# Designing a nanobody against bacterial acyl carrier protein

The target is a bacterial acyl carrier protein, a small helical protein that carries growing acyl chains between enzymes.

Target sequence: MASTESKVRDLVNQHLSLDREPDFDVGLGESDVSSVDAVAFVKKVGEAFGVEIPAEQVAQFQNLRDLVNYLDSQAA

Starting nanobody: QVQLQESGGGLVQAGGSLRLSCTYSGQISSIFEIGWFRQAPGKERETVATILKTFGVIQYADAVKGRFTISRDNAKDTVYLEMNSLKPEDTAVYYCASVSAEGFFGGDYNWGQGTQVTVSS

Computed backbone of the complex, before any changes:
Amino acid sequence: MASTESKVRDLVNQHLSLDREPDFDVGLGESDVSSVDAVAFVKKVGEAFGVEIPAEQVAQFQNLRDLVNYLDSQAA
Amino acid sequence: QVQLQESGGGLVQAGGSLRLSCTYSGQISSIFEIGWFRQAPGKERETVATILKTFGVIQYADAVKGRFTISRDNAKDTVYLEMNSLKPEDTAVYYCASVSAEGFFGGDYNWGQGTQVTVSS
Repeated sequence: MASTESKVRDLVNQHLSLDREPDFDVGLGESDVSSVDAVAFVKKVGEAFGVEIPAEQVAQFQNLRDLVNYLDSQAA
Repeated sequence: QVQLQESGGGLVQAGGSLRLSCTYSGQISSIFEIGWFRQAPGKERETVATILKTFGVIQYADAVKGRFTISRDNAKDTVYLEMNSLKPEDTAVYYCASVSAEGFFGGDYNWGQGTQVTVSS
């Protein structure tokens, strides 16, 4: 079971006010999530995984799949 | 640096539509957030609509939701603001602005010259 995606999905549910389960392979688009909240969310995910995510790397995540893949790369 | 050039402003009657364009150039890979802001006479500049690189988040001011649409065409290095159902209170100078990830929390935006939108009743 892909525990990284599962953990990130739990964090989405805890920290973002989305009306429905997001498709991790598509950007968020128009939502009730502000730009500041989106950036803060990535920082919270990094904290949960014990990973510091540089601002330049945060700028590279086009969708939640990119974040999951990055976190998986850091576990190696 | 990112350079920004707005166009498309003008005079329009209430209920009308306009499309603003902002062409960007320079260090465009550094753009973390880009969007539209406006300033009416005697008021502070306010956010209208933005696109954040992270997750492709799009945000609108409450006053324009459902009426304005922001979009970005990477092939043309252009961001657009489609404004529909315009109201006299939308009258303002509209600015295109961008910010890098390093400047985001400090508000260190790069600003265009602005384009006037006037909505008559």

The site on the target spans a loop around Leu28 and Gly29, a helix bearing Ser35 and Val39, and the stretch from Ala55 to Leu67. Nanobody residues are numbered sequentially, without an antibody scheme, and every edit is to the nanobody. All structures and binding changes here come from computation, with nothing measured in the lab. Each variant is compared with the working design, the best one so far.

## Lysine 53 to phenylalanine, phenylalanine 55 to glutamine, phenylalanine 104 to leucine

Would this variant be a stronger or a weaker candidate? Far weaker, the prediction says, with no reliable pose. In the working design, CDR2's Phe55 nestles among the target's Leu28, Phe41, Val42, Phe61, Asn63, Leu64 and Leu67. Polar glutamine probably suits this greasy pocket poorly. The other edits may contribute, since Lys53 rests on target Ala59 and CDR3's Phe104 covers target Ser35 and Val36.

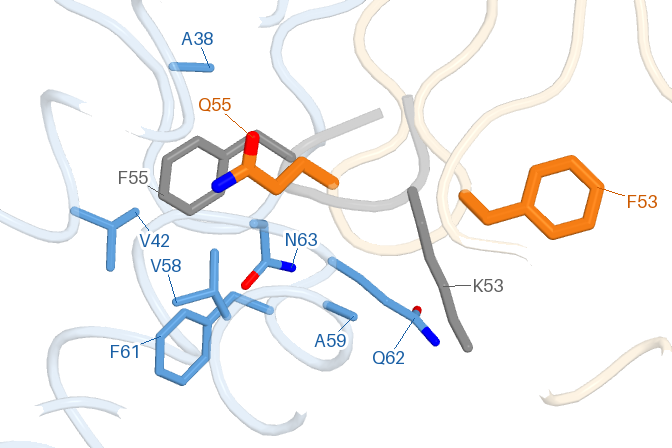
Phenylalanine 55 to glutamine and lysine 53 to phenylalanine, overlaid on the earlier pose near target Val42, Ala59 and Phe61, with old side chains gray, new ones orange and target residues blue. Only one of the repeated predictions is pictured each time, with dashes for its possible hydrogen bonds; some don't hold up in repeat predictions, and the text doesn't count them.

## Lysine 53 to glutamine, isoleucine 58 to serine

If these edits were made, would binding suffer? Yes, it is predicted to. Gln53 still meets target Ala59. Ser58 keeps the backbone hydrogen bond to target Gly29 and adds a bond to the target's Glu30 backbone, but loses isoleucine's snug fit against Gly29. The binder's Phe105 also leaves target Val39. The lost nonpolar contact may outweigh the new bond.

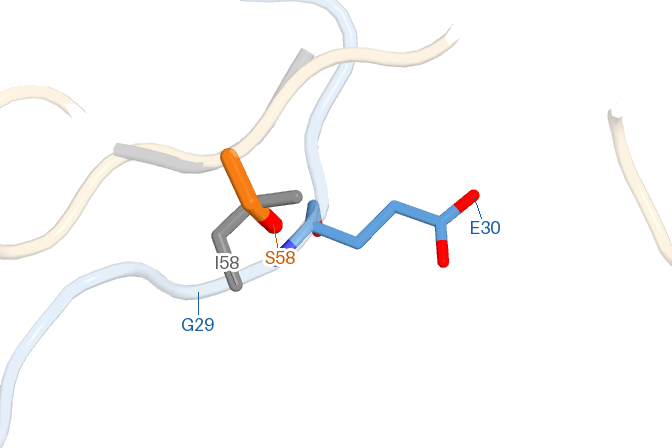
Isoleucine 58 to serine, beside target Gly29 and Glu30.

## Glutamate 33 to threonine

After this edit, does the nanobody bind more or less avidly? Less avidly, in the model. Glu33 in CDR1 hydrogen-bonds to target Ser35, whereas threonine makes no lasting contact. It is probably too short to reach.

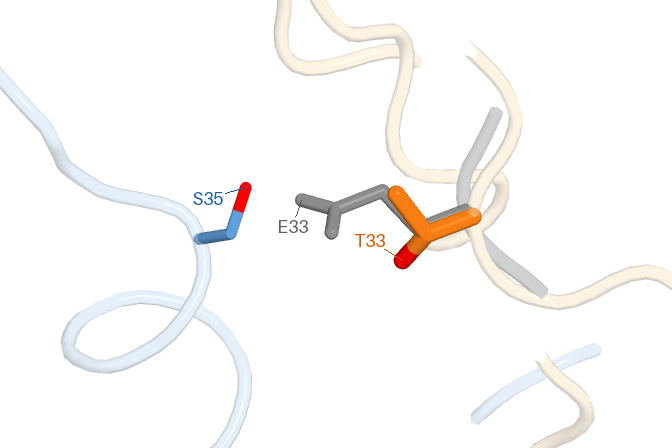
Glutamate 33 to threonine, near target Ser35.

## Glycine 56 to glutamine, glutamine 59 to glutamate

Is a colleague right to think this variant binds more poorly? No, it is predicted to bind more strongly. Gln56 retains the backbone bond to target Gly29 and adds a hydrogen bond to target Gln62. Glu59 keeps its contacts with target Ser34 and the Ser35 backbone and gains another bond to Ser35, whose hydroxyl is a natural partner for a carboxylate. The binder's framework Tyr60 also gains a bond to target Glu30. Either edit could be responsible, and both enter the working design.

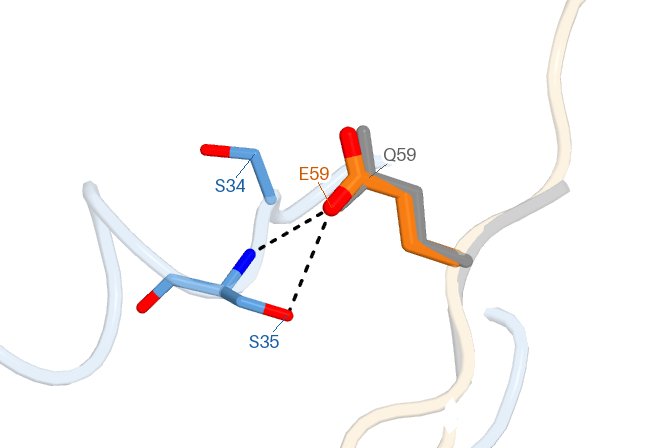
Glutamine 59 to glutamate, with target Ser34 and Ser35.

## Lysine 53 to arginine

Does this edit help, hurt or do neither? It is computed to be about neutral. Arginine lies against target Ala59 as lysine does and adds a hydrogen bond to its backbone, apparently to little benefit. Lys53 stays.

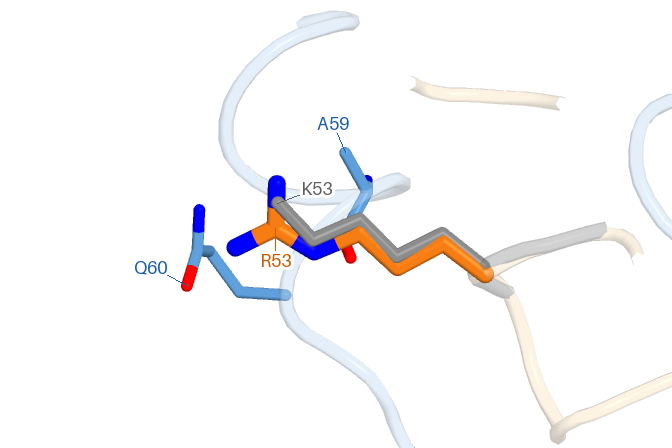
Lysine 53 to arginine, near target Ala59 and Gln60.

## Phenylalanine 55 to tyrosine, phenylalanine 104 to tyrosine

Is this variant expected to keep, gain or lose binding? To lose much of it, and the model cannot place it with confidence. Each edit adds a hydroxyl to a ring in largely nonpolar surroundings: Phe55 in its pocket, and Phe104 against target Ser35, Val36 and Val39. Crowding or an unpartnered buried hydroxyl could explain the loss.

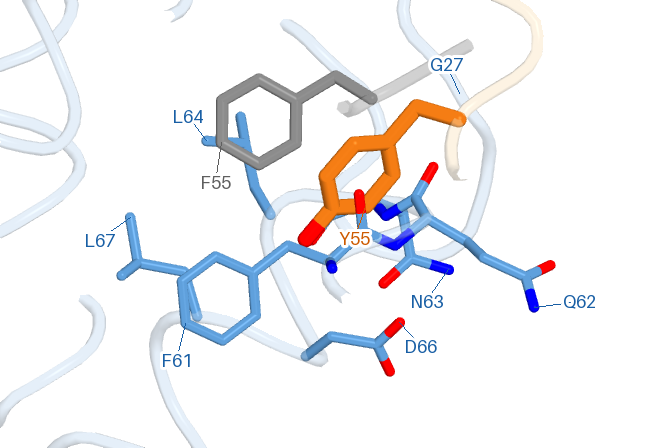
Phenylalanine 55 to tyrosine, overlaid on the earlier pose near target Phe61, Leu64 and Leu67.

## Lysine 53 to tryptophan, phenylalanine 55 to threonine

Does this pair make a stronger or a weaker candidate? A much weaker one, by prediction, without a dependable pose. Threonine would probably leave much of the pocket empty, though tryptophan's bulk beside target Ala59 could also matter.

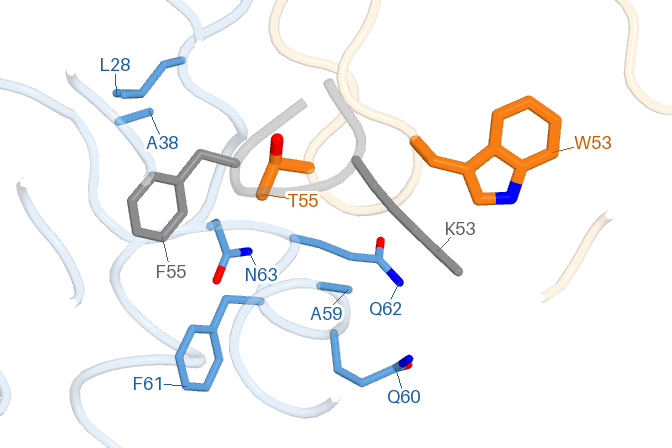
Phenylalanine 55 to threonine and lysine 53 to tryptophan, overlaid on the earlier pose near target Leu28, Ala59 and Phe61.

## Alanine 101 to valine

Would binding suffer from this edit? No, it is predicted to improve. Both residues at this CDR3 position touch target Ala55, and valine's extra methyl groups plausibly cover it more fully. The binder's Thr54 loses its side-on contact with target Val58, at no obvious cost. Val101 joins the working design.

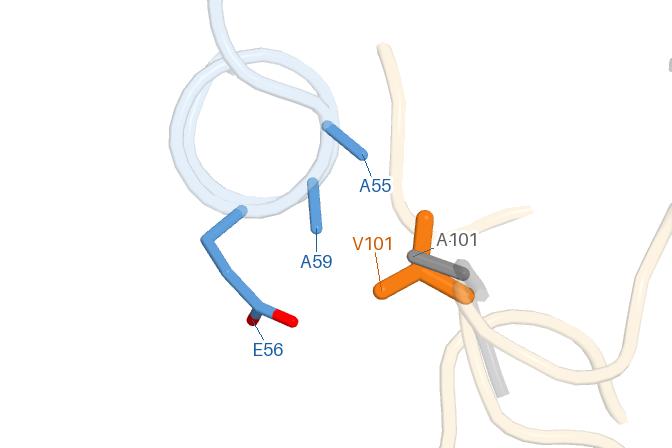
Alanine 101 to valine, beside target Ala55, Glu56 and Ala59.

## Valine 57 to threonine, valine 101 to histidine

Does the nanobody now bind more or less avidly? Far less, the model suggests, and no trustworthy pose emerges. The binder's Val57 leans on target Leu28 and its Val101 on target Ala55. Both edits put polar groups at nonpolar contacts, a likely cause that cannot be pinned on either.

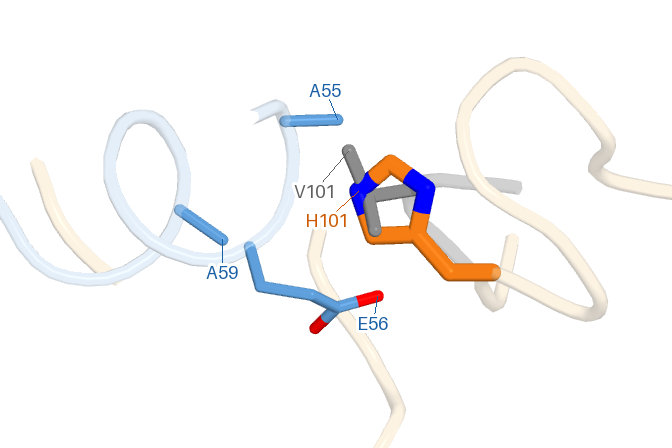
Valine 101 to histidine, overlaid on the earlier pose near target Ala55, Glu56 and Ala59.

## Leucine 52 to phenylalanine, phenylalanine 55 to leucine, phenylalanine 105 to tyrosine

Is it true that this variant binds more poorly? Yes, far more poorly, as modelled. Leu55 keeps the backbone bonds to target Leu28 and Phe61 but falls short of target Phe41, Val42 and Leu67, suggesting that hydrophobicity alone does not fill the pocket. Phe52 extends from target Ser35 to Ala38 and Val39, while the binder's Glu33 and Glu59 each lose a bond to Ser35, perhaps displaced by the ring. Tyr105 only grazes target Val39 and Lys43.

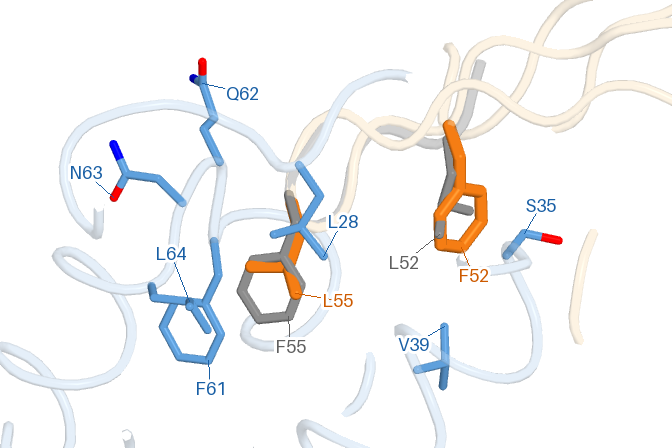
Phenylalanine 55 to leucine and leucine 52 to phenylalanine, among target Leu28, Ser35, Val39 and Phe61.

## Valine 57 to isoleucine, valine 101 to threonine

Are these edits helpful, harmful or neutral? Harmful, by prediction. Ile57 reaches beyond target Leu28 to Val33 and Ala38, but the binder's Phe55 loses target Leu67. Thr101 still touches target Ala55, with a hydroxyl replacing a methyl. Either a shifted Phe55 or the added polarity could be the cost.

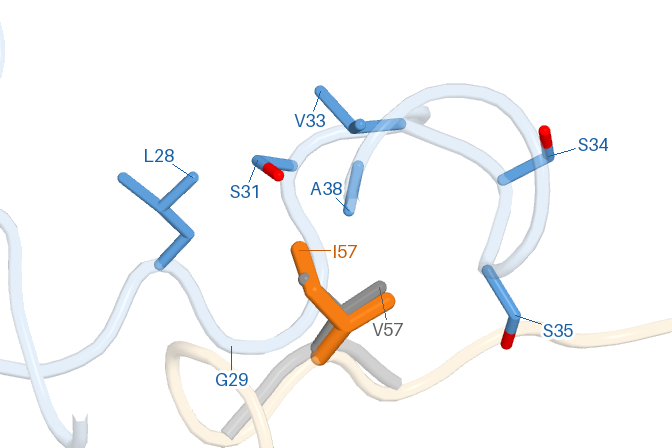
Valine 57 to isoleucine, near target Leu28, Val33 and Ala38.

## Glutamine 56 to glycine, glutamate 59 to glutamine, valine 101 to proline

Should this variant keep, gain or lose binding? It is expected to lose heavily. The two reversions remove the bond to target Gln62, the extra bond to target Ser35 and the bond from binder Tyr60 to target Glu30. Pro101 still meets target Ala55 but may constrain CDR3. New contacts from the binder's Phe32 and Thr54 to target Val58 apparently do not compensate.

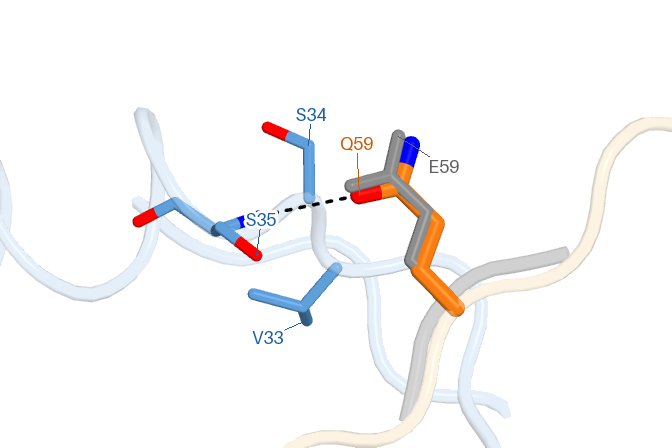
Glutamate 59 to glutamine, beside target Val33, Ser34 and Ser35.

## Phenylalanine 32 to tryptophan, phenylalanine 55 to histidine, phenylalanine 104 to tyrosine

Is this a stronger or a weaker candidate? Much weaker in the prediction, with its placement uncertain. Histidine offers the pocket a smaller, more polar ring. Tryptophan may crowd target Val39 and Ala59, where CDR1's Phe32 sits, and Tyr104 brings a hydroxyl toward target Val36. Any of these could contribute.

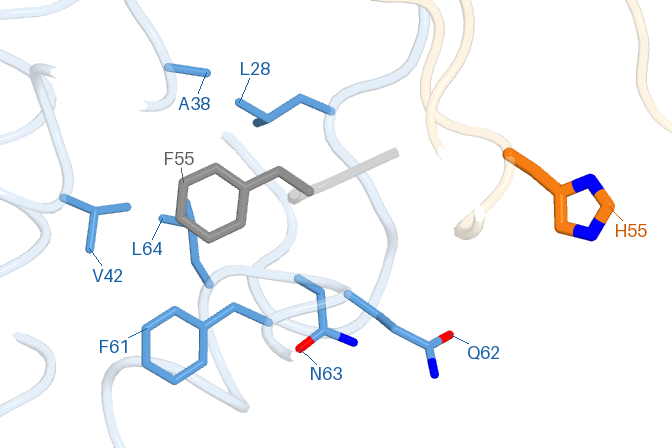
Phenylalanine 55 to histidine, overlaid on the earlier pose near target Leu28, Val42 and Phe61.

## Glutamate 33 to glutamine, isoleucine 58 to valine, phenylalanine 105 to histidine

Would these edits cost binding? No, the model predicts an improvement. Gln33 keeps the bond to target Ser35, and the binder's Val58 preserves isoleucine's contacts with target Gly29 and Glu30. His105 merely brushes target Val39, where phenylalanine sat closely. The binder's Glu102 is no longer close to target Glu56, and easing that repulsion may help, as may shedding a negative charge against an acidic target. No single edit can be credited, and all three enter the working design.

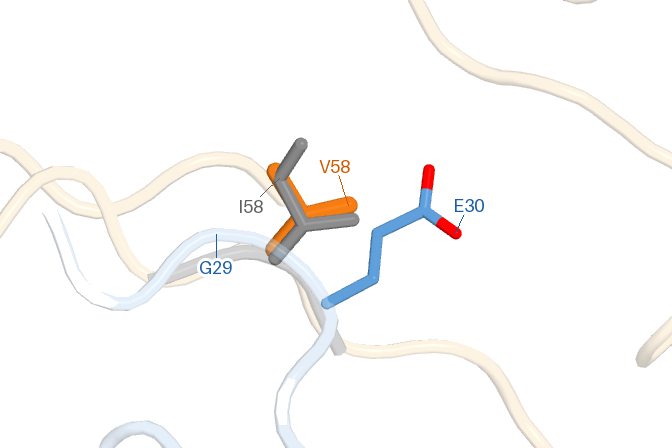
Isoleucine 58 to valine, against target Gly29 and Glu30.

## Phenylalanine 32 to proline

With this edit, is binding more or less avid? Much less, according to the model. Proline loses target Val39 and hardly reaches target Ala59. The binder's Ile31 and Thr54 pick up target Val58, but its Phe55 loses target Phe41 and Leu67, and its Tyr60 loses the bond to target Glu30. Removing the ring, or stiffening CDR1, seems to unsettle the wider interface.

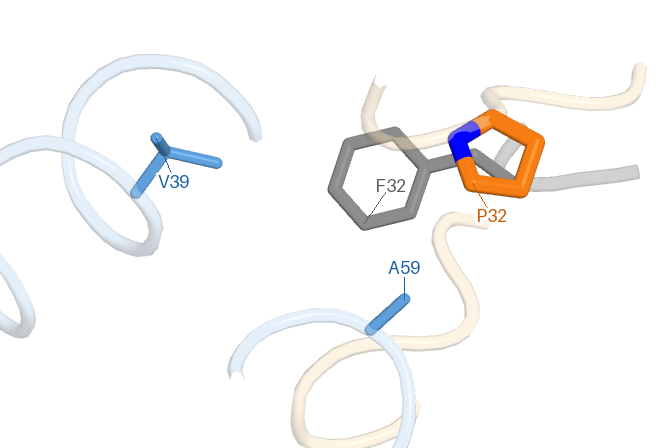
Phenylalanine 32 to proline, near target Val39 and Ala59.

## Lysine 53 to arginine, threonine 54 to aspartate, valine 58 to isoleucine

Would a colleague be right to expect poorer binding? Yes, the predicted loss is large, and no convincing pose is found. Arg53 is neutral when tried alone, and Ile58 appears in earlier working designs, so suspicion falls on Asp54. Thr54 hydrogen-bonds to the backbone of target Val58, and a carboxylate cannot donate a bond as its hydroxyl can. The edit is not tested alone, however.

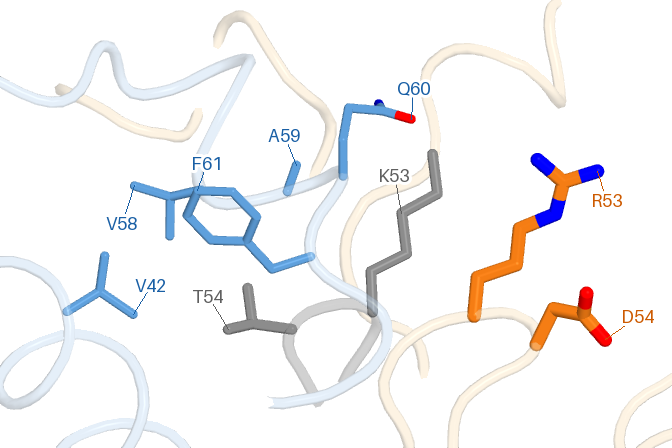
Threonine 54 to aspartate and lysine 53 to arginine, overlaid on the earlier pose near target Val58, Ala59 and Phe61.

## What this target wants from a binder

The best design carries Gln33, Gln56, Val58, Glu59, Val101 and His105. It has a confidently modelled interface and is predicted to bind far better than the start.

Final nanobody: QVQLQESGGGLVQAGGSLRLSCTYSGQISSIFQIGWFRQAPGKERETVATILKTFQVVEYADAVKGRFTISRDNAKDTVYLEMNSLKPEDTAVYYCASVSVEGFHGGDYNWGQGTQVTVSS

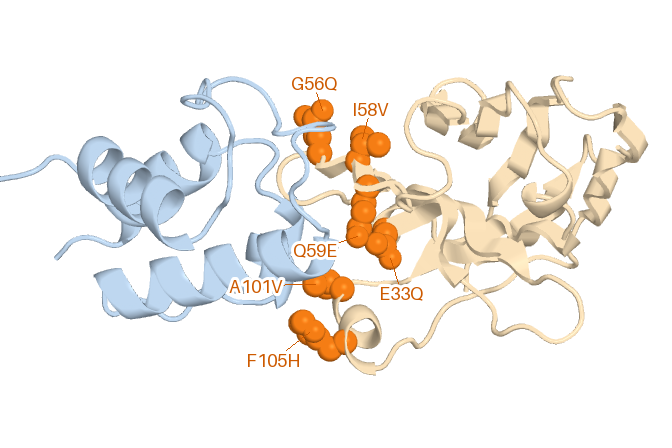
The final complex, with the target pale blue, the nanobody pale orange and side chains that differ from the start as orange spheres.

The predictions favor an interface built around CDR2, with Phe55 filling the target's hydrophobic pocket and the backbone at binder positions 55, 56 and 58 bonding to target Leu28, Phe61 and Gly29. Every variant replacing Phe55 fares far worse, though each carries other edits too.

Around this core, they favor nonpolar side chains: Phe32 and Phe104 over target Val39, and compact valines at binder positions 57, 58 and 101. Target Ser35 is best served by hydrogen-bonding partners with enough reach, here Gln33 and Glu59. At the edge, the final model has the binder's Tyr60 bonding to target Glu30 and its Lys65 forming a salt bridge with target Asp32. Gln56 is retained, although its bond to target Gln62 is absent from that model.

The predictions argue against proline at binder position 32 and threonine at 33. Less directly, they discourage aspartate at 54, extra bulk at 52 and polar groups at 55, 57 or 101. An added contact does not guarantee a predicted gain, especially if existing ones are disturbed.